Client: The target is a DUF4183 domain-containing protein from Pontibacillus.

Target sequence: MRKQTKLTHSALIRTLAAPKGCPNLYPPNPLPPQPKETLIKADVYYYYTVADGTKTIYTERDAIVEYGDQGIFPKEQCTYVNLFINGMIQPDAVYSTGNGYLILPEAPDAGVPIILQFVIMKI

Starting binder: GLSLEEEAREMARAMGLSDEEEIDELVRIYKEAFARNGDDPNDPDVIERVLEAIQEFIRRLRRRRRQ

Modelled complex:
Amino acid sequence: MRKQTKLTHSALIRTLAAPKGCPNLYPPNPLPPQPKETLIKADVYYYYTVADGTKTIYTERDAIVEYGDQGIFPKEQCTYVNLFINGMIQPDAVYSTGNGYLILPEAPDAGVPIILQFVIMKI
Amino acid sequence: GLSLEEEAREMARAMGLSDEEEIDELVRIYKEAFARNGDDPNDPDVIERVLEAIQEFIRRLRRRRRQ
């Protein structure tokens, strides 16, 4: 009876680069140093106005330009926008900005300060 | 950028409009106001006149709801 030697198929497999889950020995180097933290340039614009107690729509004509910028930017052109009414940050979902306008769901009380901060990060 | 329809729908959301018929009317008014007053969204006079049309529509809606 002829002895049957199981010829291992590993000879062919050893000549092929198979993904065996082996640790990557190349390169054995430690991770390169992380890049130095790079400051991201941002343009920041502020729009200031004061509520009259009746308006829910504000425009660039309502800006108090002595305190900030005149422009109102659409949210989609900014990295982010913050709205402050009487110094309180408003949830993003409750207001809308477009090109030159701000829409509020209700009129703030007369004399209440309204501040928009537009942040545009440049990469 | 957003289309005029998308902008008007964002306005409707911010104003608290949920009735689709009212939202569709706002979209039409917004588009027609640009057609009447000029198509330059960067012209402050155009924007002001367009927003006046929107404000008048909102005033009409509020009168109907009170009655």

Consultant: Every structure and every effect on binding here is a computed prediction, not a measurement.

Client: The first design changes the binder's Leu2 to His, Arg13 to His and Leu51 to Thr. What happens?

Consultant: The predicted effect is negative, so the starting binder stays as the baseline. There, Leu2 rests against the target's Glu76, Arg13 hydrogen-bonds to the backbone of Ala93 and Tyr95, and Leu51 lies against Ile57 and Tyr101. The variant has no reliable placement on the target, so I cannot tell which substitution matters.

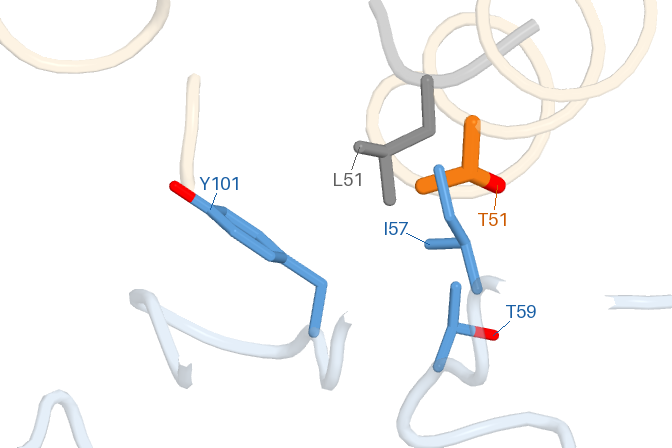
Leu51 to Thr near Ile57, Thr59 and Tyr101, with the old side chain gray, the new one orange and target residues blue. Dashes in these pictures mark polar contacts in a single prediction; the discussion ignores those that don't recur across predictions.

Client: What about Met11 to Ile, Glu48 to Asp and Leu51 to Met?

Consultant: The predicted effect is strongly positive, and this becomes the baseline. Ile11, in the binder's first helix, keeps methionine's contacts with the target's Tyr101 and Ile103. In the third helix, Asp48 gives up the salt bridge to Arg61 but still touches it and hydrogen-bonds to Thr59. Met51 reaches Thr59 as well as Ile57 and Tyr101. The fit against these target strands may be closer, though the credit belongs to the substitutions as a group.

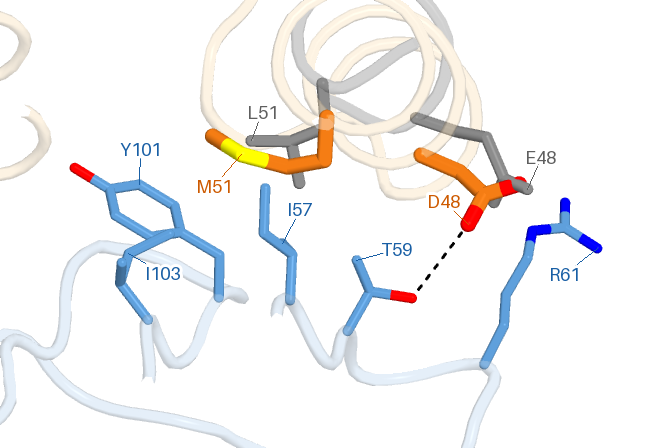
Leu51 to Met and Glu48 to Asp, with target Ile57, Thr59, Arg61 and Tyr101.

Client: And Ala14 to Gly, Ile47 to Val and Gln55 to Val?

Consultant: Their predicted effect is strongly negative, with no dependable binding arrangement. In the baseline, Ala14 meets the target's Tyr95, Ser96 and Ile103, Ile47 touches Tyr101, and Gln55 hydrogen-bonds to Thr56 and Ile57. All the replacements are smaller, and valine cannot make glutamine's side-chain bonds, so several losses may add up.

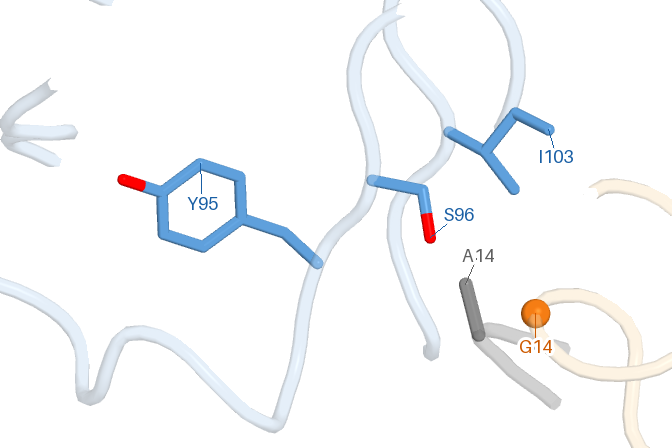
Ala14 to Gly, with target Tyr95, Ser96 and Ile103.

Client: How does Ile11 to Thr do alone?

Consultant: It has a large negative predicted effect. Thr11 keeps the target's Ile103 but loses Tyr101, even as the binder's Glu7 gains a hydrogen bond to that tyrosine. Threonine is branched like isoleucine but smaller and polar, which probably suits this hydrophobic patch poorly.

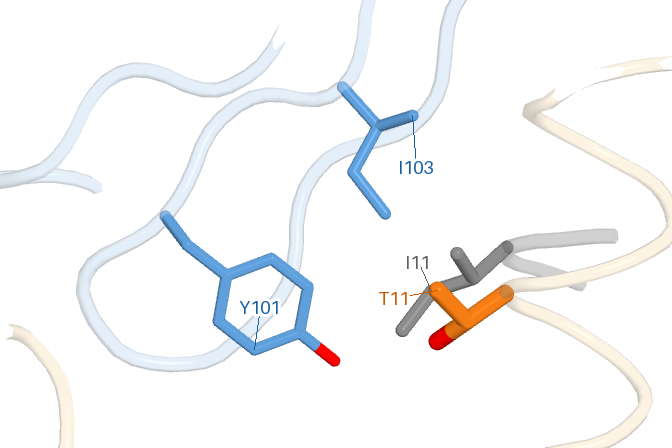
Ile11 to Thr, with target Tyr101 and Ile103.

Client: Suppose we change Pro41 to Ser, Ile47 to Ala and Met51 to Val.

Consultant: The predicted effect is heavily negative, and the binder's position becomes uncertain. In the baseline, Pro41's backbone bonds to the target's Asn99, while Ile47 and Met51 both touch Tyr101. Shortening both hydrophobic side chains could leave that ring poorly covered, but the serine may contribute too.

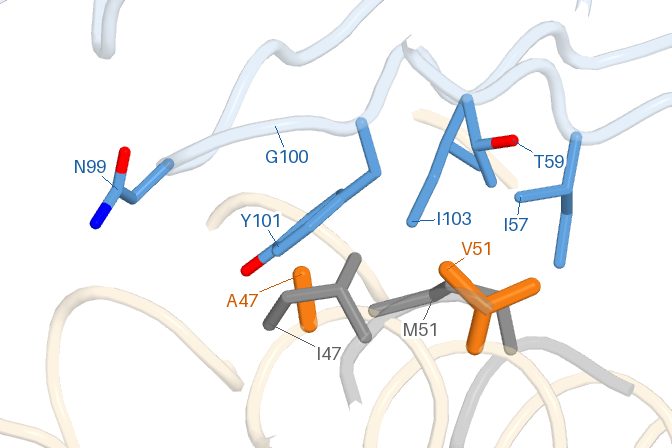
Met51 to Val and Ile47 to Ala, with target Ile57, Thr59 and Tyr101.

Client: What comes of Leu2 to Met, Asp24 to Gln and Pro41 to Ala?

Consultant: A large positive predicted effect, and all are carried into the baseline. The contacts do little to explain it. Met2 only grazes the target's Glu76, position 24 in the second helix makes no lasting contact either way, and Ala41 keeps the backbone bond to Asn99. The binder's Arg13 no longer sits near the like-charged target Lys75, which may help, but no substitution can be singled out.

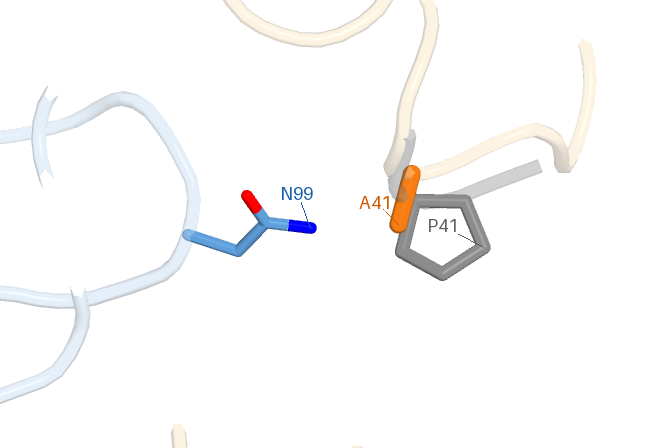
Pro41 to Ala, with target Asn99.

Client: What does Met51 to Tyr do?

Consultant: Its predicted effect is sharply negative, leaving no trustworthy model of the complex. Methionine's flexible chain lies among the target's Ile57, Thr59 and Tyr101. A broad, rigid ring presumably cannot adapt to that space.

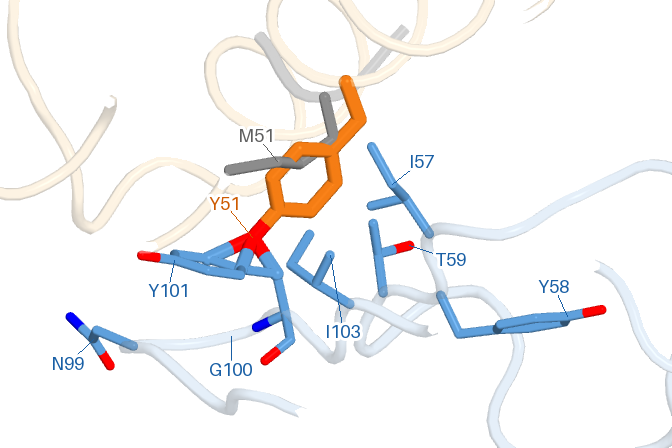
Met51 to Tyr, with target Ile57, Thr59 and Tyr101.

Client: And Ile11 to Ala?

Consultant: The predicted effect is negative by a wide margin. Alanine loses the target's Tyr101 and merely brushes Ser96 and Ile103. Nearby, the binder's Glu10 lets go of Ser96, and Ala14 of Ile103. Taken with the threonine result, this suggests position 11 needs hydrophobic bulk, since even a small nonpolar residue falls short.

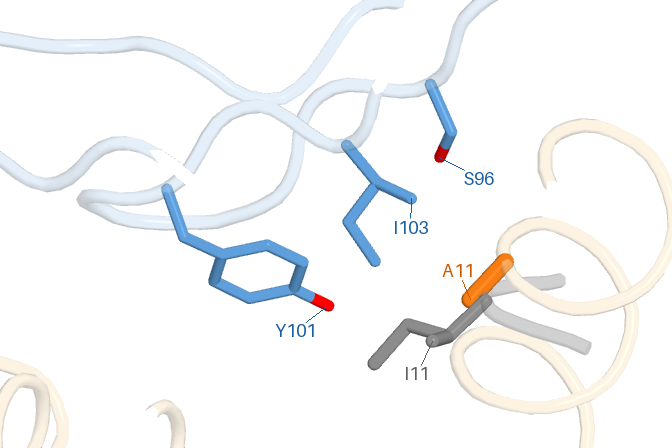
Ile11 to Ala, with target Ser96, Tyr101 and Ile103.

Client: How about Glu7 to Val?

Consultant: Here the predicted effect is negative. Both residues only skim the target's Tyr101, so the direct contact does not explain it. Further along the first helix, Glu10 loses its hydrogen bond to the target's Ser96 and Arg13 its bond to Ala93, perhaps because the helix sits differently.

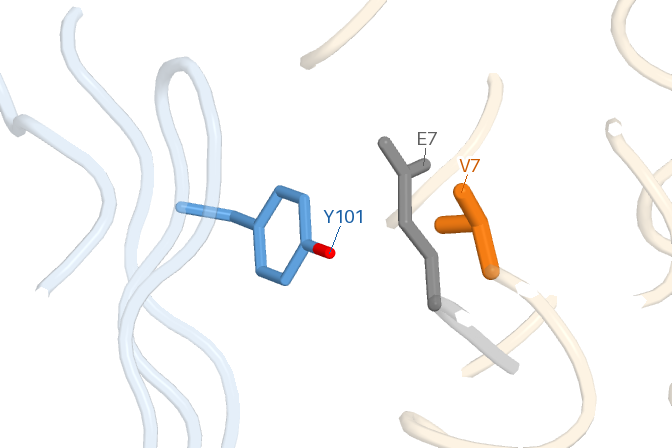
Glu7 to Val, with target Tyr101.

Client: What happens with Arg13 to Asn?

Consultant: The predicted effect comes out negative. Arginine hydrogen-bonds to the backbone of the target's Ala93, whereas asparagine makes no stable contact, probably for lack of reach. The binder's Glu10 also leaves Ser96 and lies near the target's Glu76, where like charges may repel.

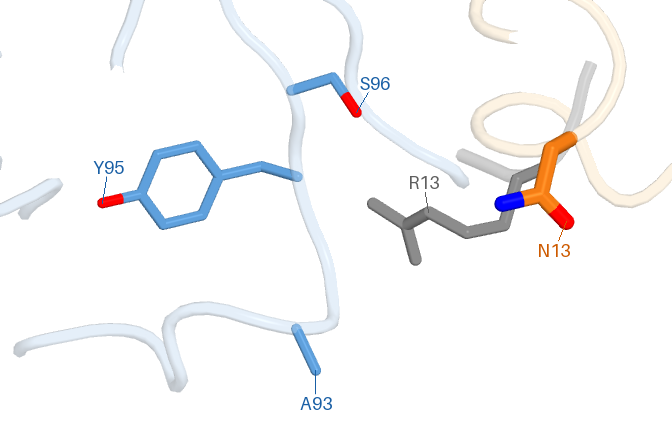
Arg13 to Asn, with target Ala93, Tyr95 and Ser96.

Client: And Ala41 to Leu?

Consultant: That has a negative predicted effect. Leu41 hardly meets the target's Asn99, and both its backbone hydrogen bond and the bond from neighboring Asn42 disappear. A bulky side chain may keep this binder loop from settling against Asn99, as it does with proline or alanine.

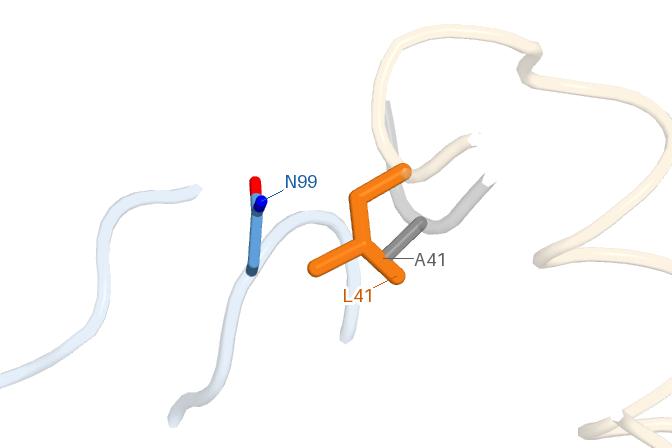
Ala41 to Leu, with target Asn99.

Client: What about Pro44 to Ala, Ile54 to Ala and Gln55 to Gly, all in the third helix?

Consultant: Together their predicted effect is strongly negative. Position 44 stays at the fringe of the target's Glu60 and Arg61. Ala54 loses Ile57, and Gly55 gives up the hydrogen bonds to Thr56 and the backbone of Ile57. These losses are plausible causes, and glycine may also loosen the helix, but their shares cannot be separated.

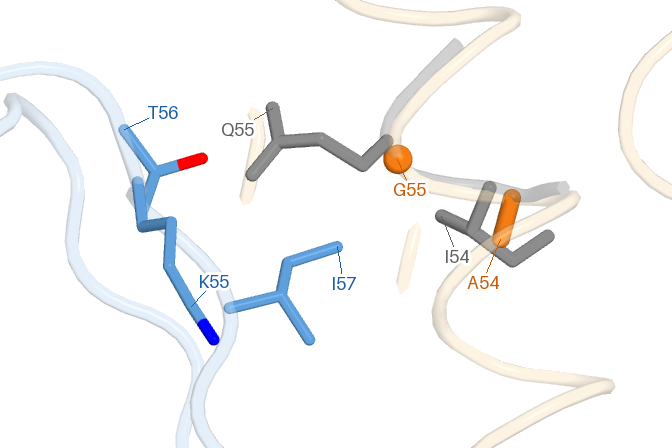
Gln55 to Gly and Ile54 to Ala, with target Lys55, Thr56 and Ile57.

Client: How do Arg13 to Lys, Met15 to Arg and Arg62 to Phe fare?

Consultant: The predicted effect is large and negative. Arg15 keeps the target's Ile103 and adds hydrogen bonds to Thr56 and the backbone of Pro105. However, Lys13 loses the backbone bond to Ala93 despite keeping the charge, and Phe62 loses the one to Pro105. The new bonds apparently do not compensate, and a charge beside hydrophobic Ile103 may carry its own cost.

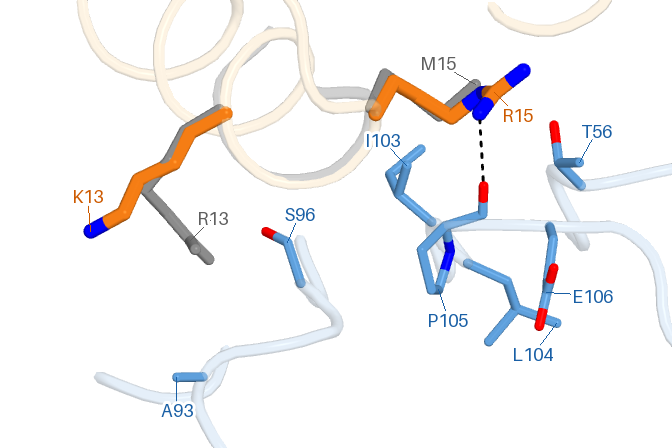
Met15 to Arg and Arg13 to Lys, with target Thr56, Ala93, Ile103 and Pro105.

Client: What does Ala14 to Val do?

Consultant: The predicted effect is positive, so Val14 joins the baseline. Alanine in the preceding baseline touches only the target's Ile103, while valine also reaches Tyr95, Ser96, Leu104 and Pro105. The binder's Met15 gains Ile57 too. The extra methyl groups seem to fill a largely hydrophobic space that alanine leaves open.

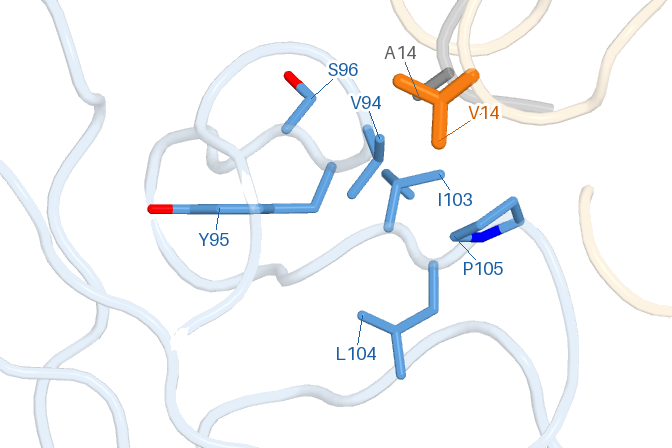
Ala14 to Val, with target Tyr95, Ser96, Ile103, Leu104 and Pro105.

Client: And Arg13 to Gln, Asp45 to Asn and Ile47 to Thr?

Consultant: For this design the predicted effect is negative. Gln13 loses the bond to the target's Ala93, and neutral Asn45 loses the salt bridge to Arg61, although the binder's Asp48 forms one instead. Thr47 still touches Gly100 and Tyr101, but with a more polar surface. Any of these could contribute.

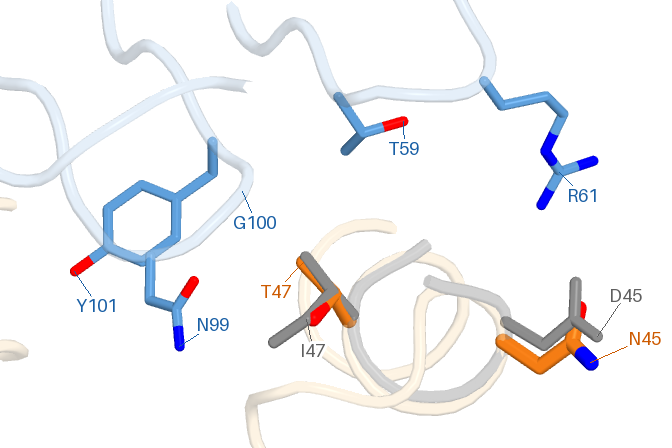
Ile47 to Thr and Asp45 to Asn, with target Arg61, Gly100 and Tyr101.

Client: What about Glu10 to Leu, Met15 to Gln and Gln55 to Leu?

Consultant: Their predicted effect is very negative. Leu10 still touches the target's Ser96, and Leu55 lies against Lys55 and Ile57, but neither keeps its predecessor's hydrogen bonds. Gln15 bonds to Thr56 and the backbone of Leu104 while losing Ile57. The design may put polar and hydrophobic groups where this surface prefers the opposite.

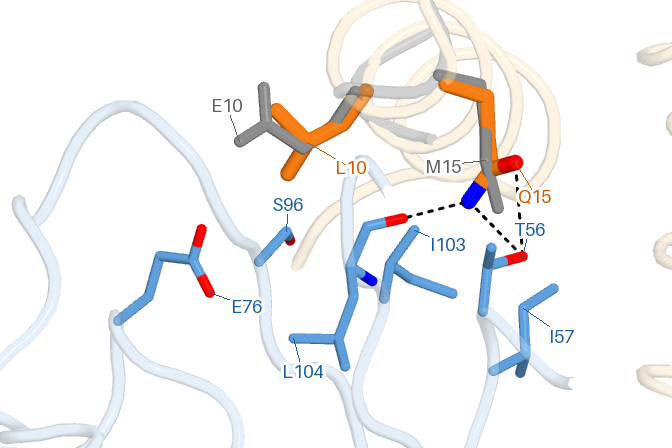
Met15 to Gln and Glu10 to Leu, with target Thr56, Ile57, Ser96, Ile103 and Leu104.

Client: And Met2 to His, Glu10 to Ser and Met51 to Gly?

Consultant: The predicted effect is steeply negative, with no credible docked structure. In the baseline, Met2 touches the target's Glu76, Glu10 bonds to Ser96, and Met51 spans Ile57, Thr59 and Tyr101. Removing that last side chain is a likely cause, though it is not isolated here.

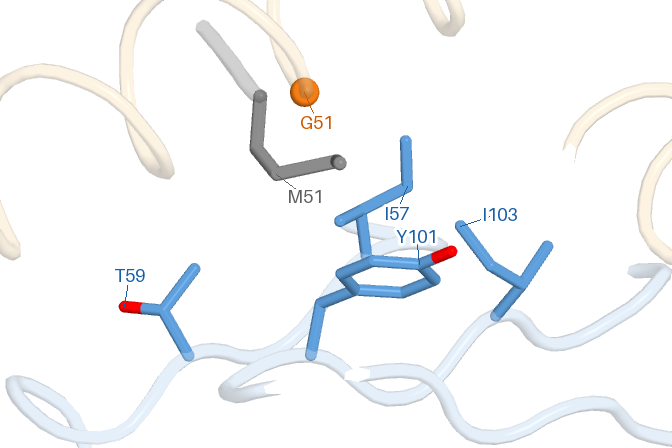
Met51 to Gly, with target Ile57, Thr59 and Tyr101.

Client: Which design is best overall?

Consultant: The one that adds Ala14 to Val to the earlier Leu2 to Met, Met11 to Ile, Asp24 to Gln, Pro41 to Ala, Glu48 to Asp and Leu51 to Met. Its predicted effect relative to the start is strongly positive, and its interface is modelled with confidence.

Final binder: GMSLEEEAREIARVMGLSDEEEIQELVRIYKEAFARNGDDANDPDVIDRVMEAIQEFIRRLRRRRRQ

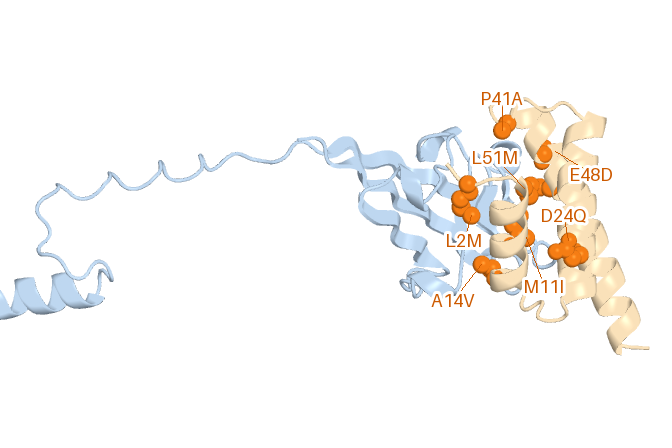
The final complex, with the target pale blue, the binder pale orange and side chains that differ from the start as orange spheres.

Client: So what does this target want from a binder?

Consultant: The predictions favor well-fitted hydrophobic side chains over the target's Ile57, Tyr101 and Ile103. The clearest evidence supports isoleucine's bulk at binder position 11, valine's compact branching at 14 and methionine's flexible length at 51. Met15, Ile47 and Ile54 complete that surface, though they are changed only in combinations.

Around it, the predictions favor polar groups that reach specific target partners: Glu10 to Ser96, Arg13 to the backbone of Ala93, and a compact residue at 41 that lets the loop, including Asn42, bond to Asn99. Along the third helix, Asp45 pairs with Arg61, Asp48 with Thr59, Gln55 with Thr56 and Ile57, and Arg62 with the backbone of Pro105, although none of these is tested alone.

They disfavor small or polar residues at 11, tyrosine at 51, leucine at 41, valine at 7 and replacements for Arg13. Designs that shorten position 51 or make 15 polar also do worse, always alongside other substitutions, so a new hydrogen bond is no assurance of better predicted binding.